User: What surface does this nanobody cover on its target, a bacterial ArsC family transcriptional regulator?
Target: MKLYHYPKCSTCKQAIKFLRERGADAQLINIVEQTPSAQELEQMLAIYNGNIKKLFNTSGIQYRELAIKDRLPALSTQQAIELLVNNGMLIKRPFLLLGGNSQVKGAVGFKPEEWSELLV
Starting nanobody: EVQLVESGGGLVQPGGSLRLSCAASGFTFSVNNLAWFRQAPGKEREGVSGIAIFLRITYYADSVKGRFTISSDNAKNTVYLQMNSLRPEDTAVYYCARIKNFVDGEIPESYVQYWGKGTLVTVSS

This is the structural model for those sequences.
């Protein structure tokens, strides 16, 4: 399983602690140094039923101050994925992917009850 | 095919100015990030400046802050580096590069996805 996180993010620290307490063996990846691949973002997009906005860090300063909400509709889905690949601070974190087969599971943002169900 | 074509290099005296251009093609310019690197004779290639085009966020190495300005023109798919108050230490081959992500600090060479061919800048009396 992979966890893309940002070290300075308190929610990411909570998620790492949650996984550690449950003995989950996750590869920790700094989302700024290595973003999820386009394929991994497409997998997460499918988990969220094509709702690309769910993958964006909408509470982030860059998202709000740069008015990304208003500029995003001008992008195709493929262009929006490319934007996220190239700008890890825009990606909603923590970003969790489990499995390596045709039934990929995952979530963005830390919600303990939701993540407990993913780990079963 | 990704192409990055630099121009505007040349010989200039100390204290002078040059503007470098990087014409980009083969990718969606507006959602990508571009940077300038330089390599002086006998030195390792180093990141000089970068721009996240969609976000309009810029980065500068400490050695060039206040002297160099990076900008972009989406209509021309071109990134510029305005270099003012040039010093002999700025003598180098300058490379345009398409990079992944940059946020907190330097632009390491490991972030580069594609290199331009380079343009020579010589600062000499």
């Amino acid at each position: 399983m992979k966890l893309y996180h940002y070290p300075k993010c308190s929610t990411c620290k909570q998620a790492i602690k949650f996984l550690r307490e449950r003995g989950a063996d996750a590869q920790l990846i700094n989302i700024v140094e290595q973003t999820p691949s386009a394929q991994e973002l497409e997998q997460m997009l499918a988990i969220y039923n094509g709702n690309i906005k769910k993958l964006f860090n909408t509470s982030g300063i860059q998202y709000r101050e740069l008015a990304i909400k208003d500029r995003l509709p001008a992008l195709s889905t493929q262009q929006a994925i490319e934007l996220l690949v190239n700008n890890g601070m825009l990606i909603k974190r923590p970003f969790l992917l489990l499995g390596g087969n045709s039934q990929v599971k995952g979530a963005v943002g830390f919600k303990p009850e939701e993540w407990s169900e993913l780990l079963v | 095919e990704v192409q990055l074509v630099e121009s505007g290099g040349g010989l200039v005296q100390p204290g002078g100015s040059l503007r470098l251009s990087c014409a980009a093609s083969g990718f969606t310019f507006s959602v990508n990030n571009l940077a300038w690197f330089r390599q002086a004779p006998g030195k390792e290639r180093e990141g000089v400046s970068g721009i996240a085009i969609f976000l309009r966020i810029t980065y500068y190495a400490d050695s060039v802050k206040g002297r160099f300005t990076i900008s972009s023109d989406n209509a021309k798919n071109t990134v510029y580096l305005q270099m003012n108050s040039l010093r002999p230490e700025d003598t180098a081959v300058y490379y345009c590069a398409r990079i992944k992500n940059f946020v907190d600090g330097e632009i390491p060479e490991s972030y580069v996805q594609y290199w331009g061919k380079g343009t020579l800048v010589t600062v000499s009396s």

Expert: Mainly a helical patch and neighbouring loops. All structures and binding changes here are computed predictions, not observations. Numbering runs sequentially along each chain. Mutated residues are the binder's and their partners the target's, and each mutant is built on and compared with the reference, the best design so far.

User: Leu55 in CDR2 packs against Leu66, Asn87 and Leu90, while Tyr111 in CDR3 grazes Glu33. Does arginine in place of Leu55, with valine in place of Tyr111, make a better binder?

Expert: No, a worse one, by prediction. Arg55 keeps that packing and hydrogen-bonds to Gln62 and Asn87, but Val111 makes no lasting contact. Either mutation could be responsible.

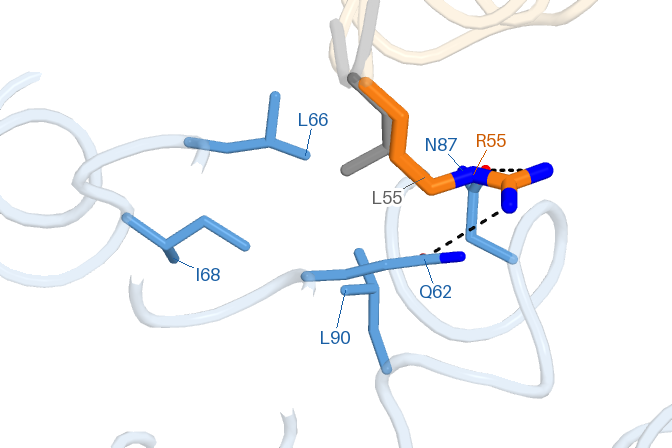
Arginine in place of Leu55 near target Gln62, Asn87 and Leu90, with old side chains gray, new ones orange and target residues blue. Here and below, any dashes link polar atoms that lie close in one sampled model; the text counts only contacts that most of the models share.

User: Asn33 in CDR1 hydrogen-bonds to Asn86's backbone, and Phe54 in CDR2 lies against Ile68, Arg71, Leu75 and Leu83. Assess whether serine in place of Asn33, with glutamate in place of Phe54, damages binding.

Expert: It does; predicted binding suffers greatly, and no reliable pose emerges. A charge probably suits that greasy patch poorly, though serine may contribute.

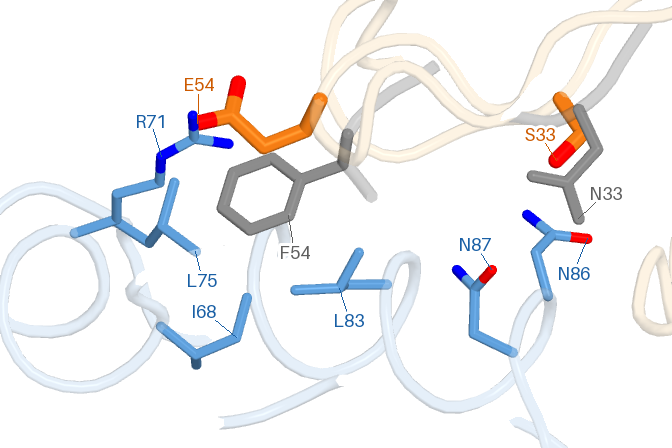
Serine at 33 and glutamate at 54, with target Leu75, Leu83 and Asn86.

User: Ala52 in CDR2 just brushes Asn87. How should aspartate in place of Ala52, with alanine in place of the Asn86-binding Asn33, rank?

Expert: Far below the reference in predicted binding. Asp52 still only brushes Asn87, Ala33 loses its bond, and binder Val31 loses its backbone bond to Asn86. Weaker anchoring there may be the cause.

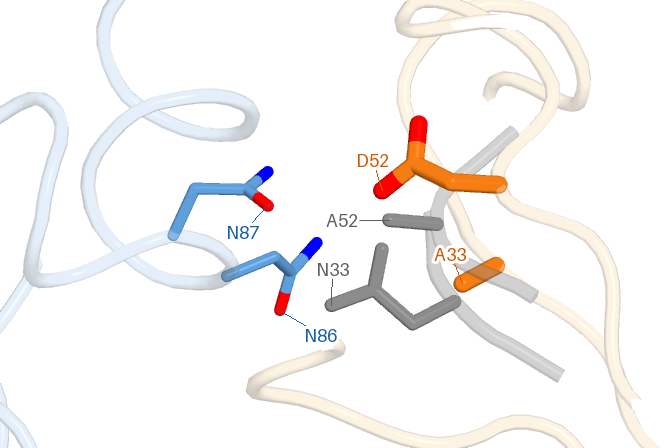
Alanine at 33 and aspartate at 52, with target Asn86 and Asn87.

User: With only isoleucine in place of Ala52, at that faint Asn87 contact, would binding suffer?

Expert: No, predicted binding actually improves. Ile52 packs against Asn87, and binder Asn33 gains a hydrogen bond to it, although binder Asn32 loses one to Glu82. The larger side chain seems to fill spare room. This becomes the reference.

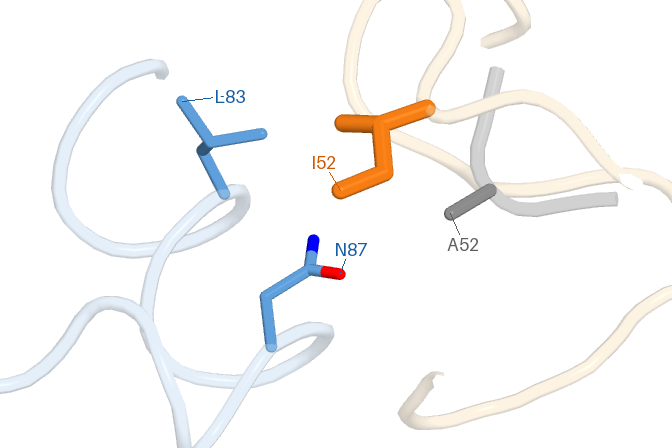
Isoleucine at 52, with target Leu83 and Asn87.

User: Val103 and Tyr111 in CDR3 now both rest on target Val32. Your verdict on proline in place of Val103 with histidine in place of Tyr111: help, hindrance or neither?

Expert: A predicted help. Both pack against Glu33, His111 also hydrogen-bonds to it, and binder Asn32 regains Glu82. Histidine may suit the acid while proline stiffens the loop. Both carry forward.

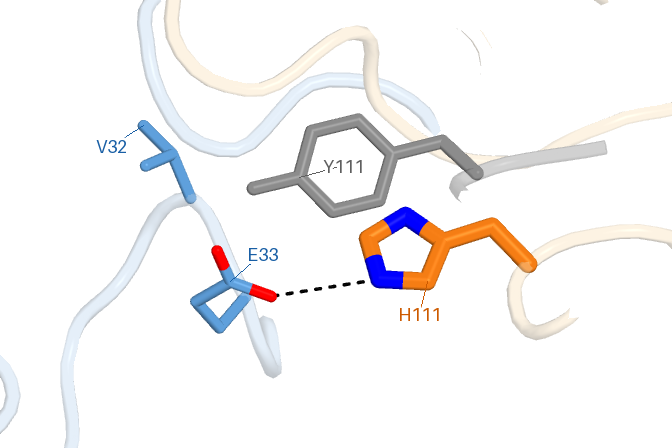
Histidine at 111, with target Val32 and Glu33.

User: Ser30 in CDR1 has no steady partner. With isoleucine in place of Ser30, would the binder hold on more firmly?

Expert: No, about as firmly as before, the model suggests. Ile30 only skims Leu75, probably too little to matter. The reference stays.

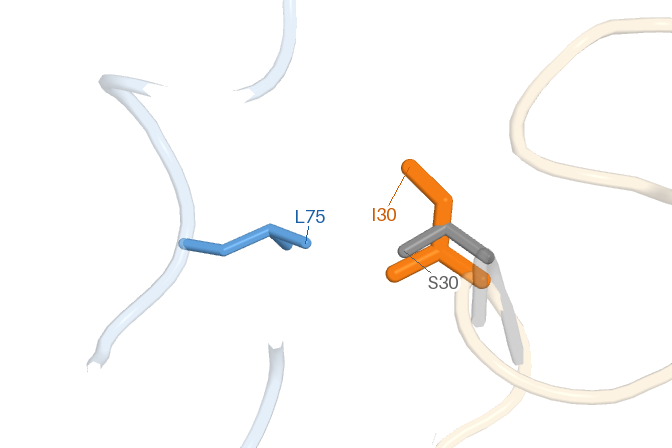
Isoleucine at 30, with target Leu75.

User: Thr28 touches Gln79; Val31 packs against Leu75, Gln79, Glu82 and Leu83; Phe54 against Arg71, Leu75 and Leu83; and Pro103 against Glu33. Do leucine in place of Thr28, glutamine in place of Val31, glycine in place of Phe54 and valine in place of Pro103 make a better binder?

Expert: No, a far worse one in the prediction, without a dependable pose. Losing both hydrophobic partners of Leu75 and Leu83 is a plausible cause.

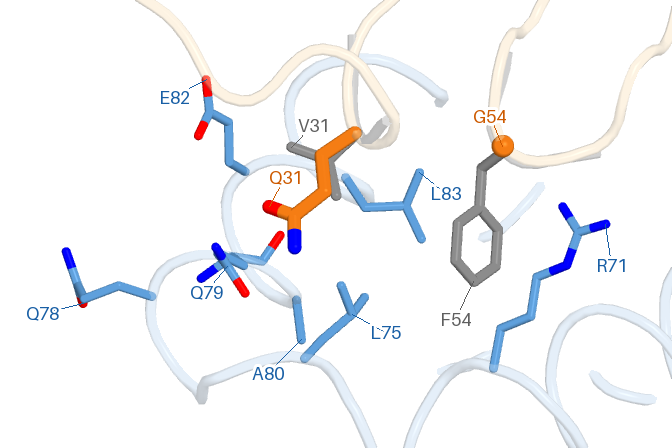
Glutamine at 31 and glycine at 54, laid onto the earlier design's pose, with target Arg71, Leu75 and Leu83.

User: Asn33 now bonds to Asn86 and Asn87, and Leu55 lies against Arg64 and Leu90. Assess whether threonine in place of Asn33, with isoleucine in place of Leu55, damages binding.

Expert: It does; computed binding suffers badly. Thr33 keeps only the Asn87 bond, and Ile55 trades Leu90 for Ala67. Threonine may be too short to reach both partners, but the effects aren't separable.

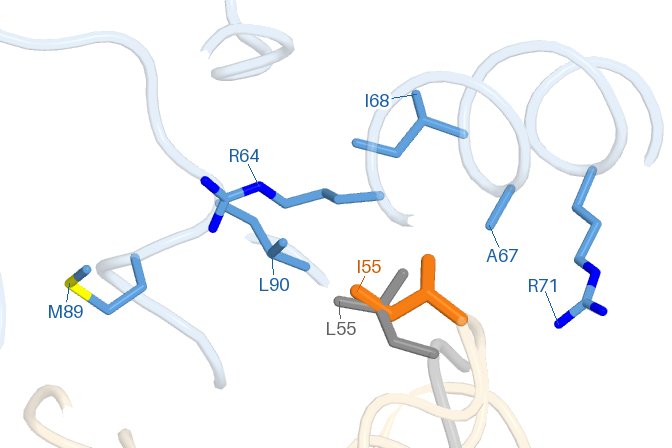
Isoleucine at 55, with target Arg64, Ala67 and Leu90.

User: His111 bonds to Glu33, and Gln113 in CDR3 grazes Asn86. How should phenylalanine in place of His111, with aspartate in place of Gln113, rank?

Expert: Far below the reference, as modelled. Phe111 merely brushes target Val32 and Glu33, and Asp113 has no steady contact. Phenylalanine's ring cannot donate histidine's hydrogen bond, which may explain part of the drop.

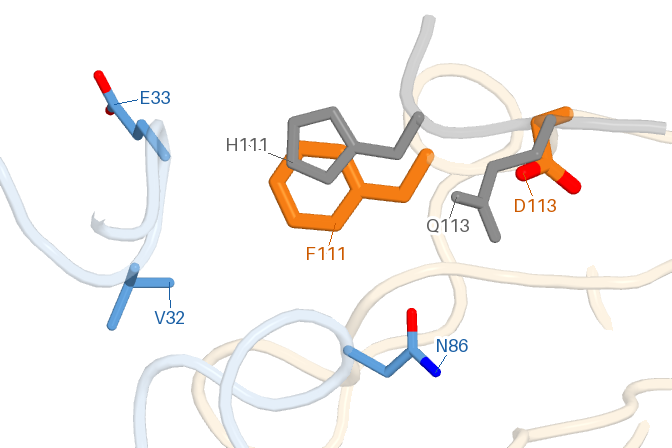
Phenylalanine at 111 and aspartate at 113, with target Val32, Glu33 and Asn86.

User: Thr28 touches Gln79, Ile57 in CDR2 skims Met89, and Ser30 and CDR3's Ser110 lack partners. With aspartate in place of Thr28, isoleucine in place of Ser30, valine in place of Ile57 and arginine in place of Ser110, would binding suffer?

Expert: No, it is expected to improve. Arg110 forms a salt bridge with Glu33, and Asp28 hydrogen-bonds to Gln79 despite the like charge of nearby Glu82. Ile30 and Val57 touch only lightly, so the polar contacts are likelier contributors. All four enter the reference.

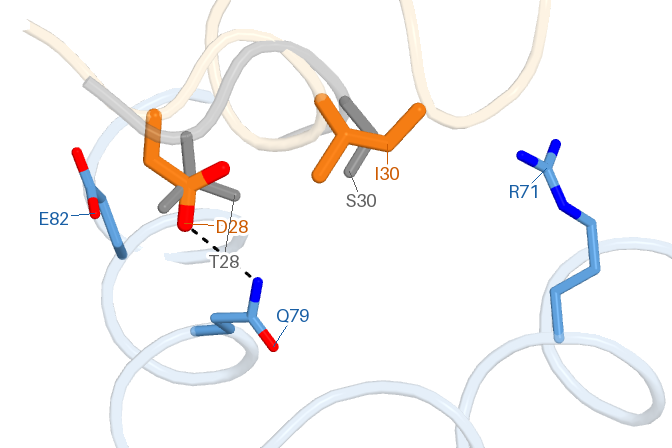
Aspartate at 28 and isoleucine at 30, with target Arg71, Gln79 and Glu82.

User: Phe54 covers Leu75 and Leu83, and Asn101 in CDR3 hydrogen-bonds to the backbones of target Val32 and Gly88. What is your verdict on glutamine in place of Phe54 with lysine in place of Asn101?

Expert: A large predicted hindrance, leaving no trustworthy pose. Glutamine probably covers the leucines poorly, and lysine may be too long for those backbone bonds.

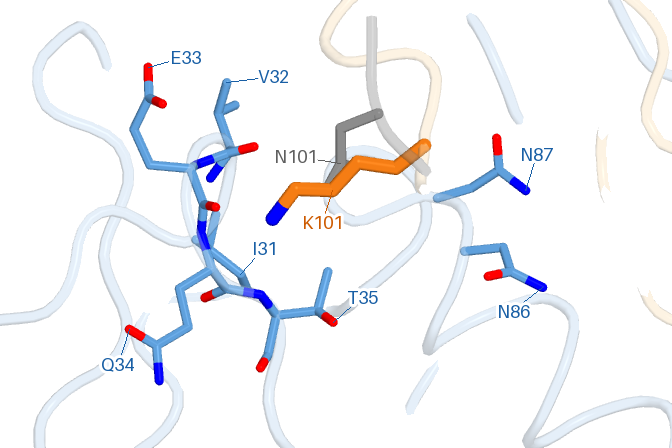
Lysine at 101, with target Val32, Thr35 and Asn86.

User: Asp104 in CDR3 hydrogen-bonds to Tyr6 and forms a salt bridge with Lys8. Would glutamine in place of Asp104 give a firmer hold?

Expert: No, the predicted hold is about the same. Gln104 hardly reaches either partner, so those bonds apparently add little, perhaps because water competes for them. Asp104 stays.

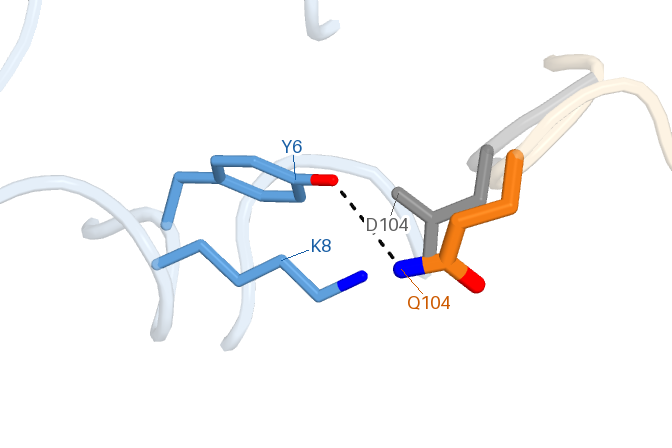
Glutamine at 104, with target Tyr6 and Lys8.

User: Val31 packs against Leu75 and Leu83, Leu55 against Arg64 and Leu90, and Lys100 against Val85 and Asn86, while Asn101 bonds to the target's backbone. Do asparagine in place of Val31, phenylalanine in place of Leu55, arginine in place of Lys100 and valine in place of Asn101 improve the binder?

Expert: No, it is predicted to be much worse, and its placement is uncertain. Making position 31 polar and 101 nonpolar may mismatch both sites, though no single mutation can be blamed.

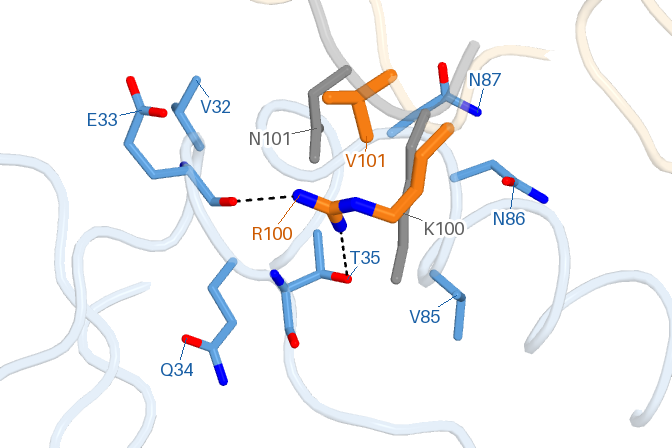
Arginine at 100 and valine at 101, with target Val32, Val85 and Asn86.

User: Assess whether leucine in place of His111 alone, where histidine packs against and bonds to Glu33, damages binding.

Expert: It does; modelled binding suffers. Leu111 scarcely meets Glu33, and binder Asn101 loses its Gly88 bond. Histidine probably both engages the acid and steadies CDR3.

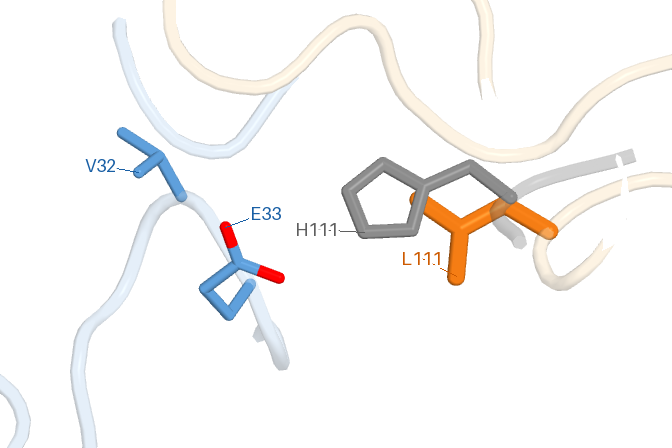
Leucine at 111, with target Val32 and Glu33.

User: Asp28 bonds to Gln79, and Asn33 to Asn86 and Asn87. How should methionine in place of Asp28, with leucine in place of Asn33, rank?

Expert: Far below the reference, by prediction. Both pack against the same partners without hydrogen-bonding, suggesting that shape alone doesn't satisfy these polar sites.

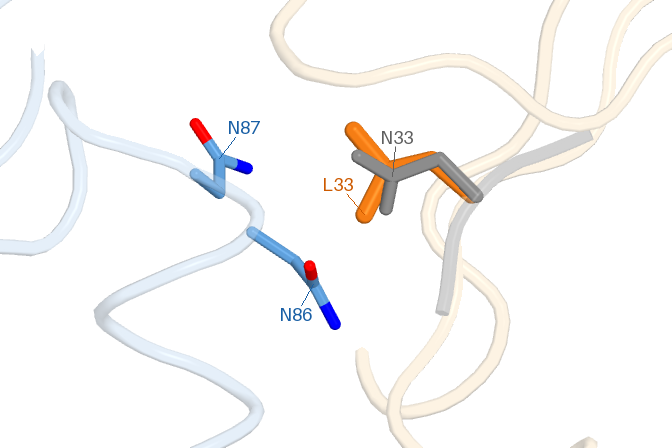
Leucine at 33, with target Asn86 and Asn87.

User: Val57 grazes Tyr63, Asn101 bonds to target Val32 and Gly88, Pro103 now rests on that valine, and His111 bonds to Glu33. With leucine in place of both Val57 and Asn101, glutamine in place of Pro103 and arginine in place of His111, would binding suffer?

Expert: Yes, predicted binding would suffer. Leu57 packs against Tyr63, Gln103 stays on target Val32, and Arg111 forms a salt bridge with Glu33. However, Leu101 shifts to Thr35, Asn86 and Asn87, and binder Asp104 loses its bonds. A rearranged CDR3 may outweigh the gains.

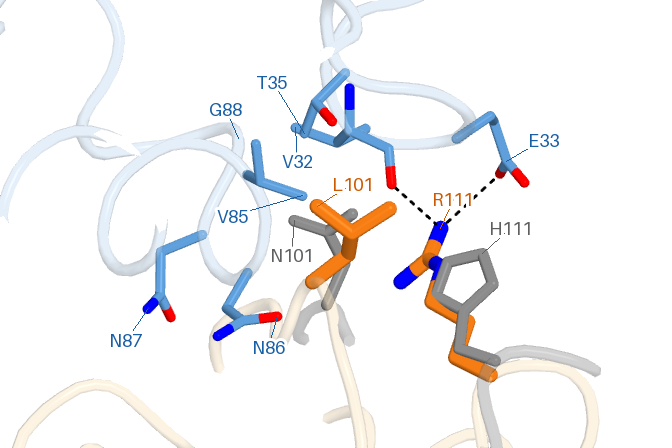
Leucine at 101 and arginine at 111, with target Val32, Glu33 and Asn87.

User: Which design is best overall?

Expert: The reference carrying Asp28, Ile30, Ile52, Val57, Pro103, Arg110 and His111. It is predicted to bind far better than the start, with a confidently modelled interface.
Final nanobody: EVQLVESGGGLVQPGGSLRLSCAASGFDFIVNNLAWFRQAPGKEREGVSGIIIFLRVTYYADSVKGRFTISSDNAKNTVYLQMNSLRPEDTAVYYCARIKNFPDGEIPERHVQYWGKGTLVTVSS

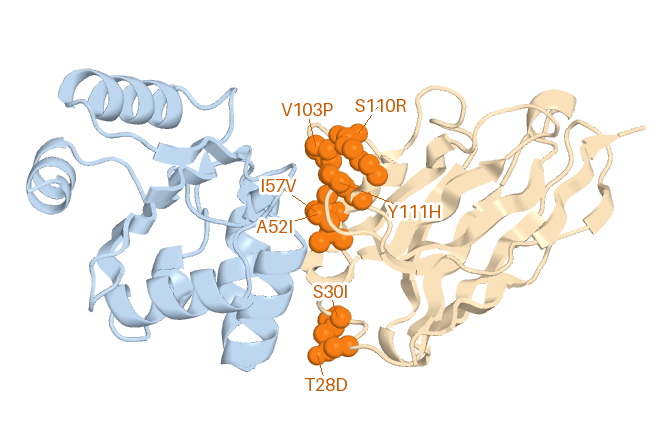
The final complex, target pale blue and binder pale orange, with side chains that differ from the start as orange spheres.

User: What does this target want from a binder?

Expert: The predictions favor hydrophobic Val31 and Phe54 over target Leu75 and Leu83, Leu55 against Leu90, and isoleucine at 52 against Asn87. Beside these, they favor hydrogen bonds: binder Asn32 to Glu82 and Asn86, Asn33 to Asn86 and Asn87, Asn101 to the target's backbone, and His111 to Glu33. Arg110 and Asp28 add polar contacts, while positions 30 and 104 tolerate the swaps tried.

They disfavor polar residues or glycine on the leucine patch, replacing Asn33 or Asn101, and nonpolar side chains at 111. Only positions 30, 52, 104 and 111 are tested singly, so the other preferences are inferred from contacts and combined mutations.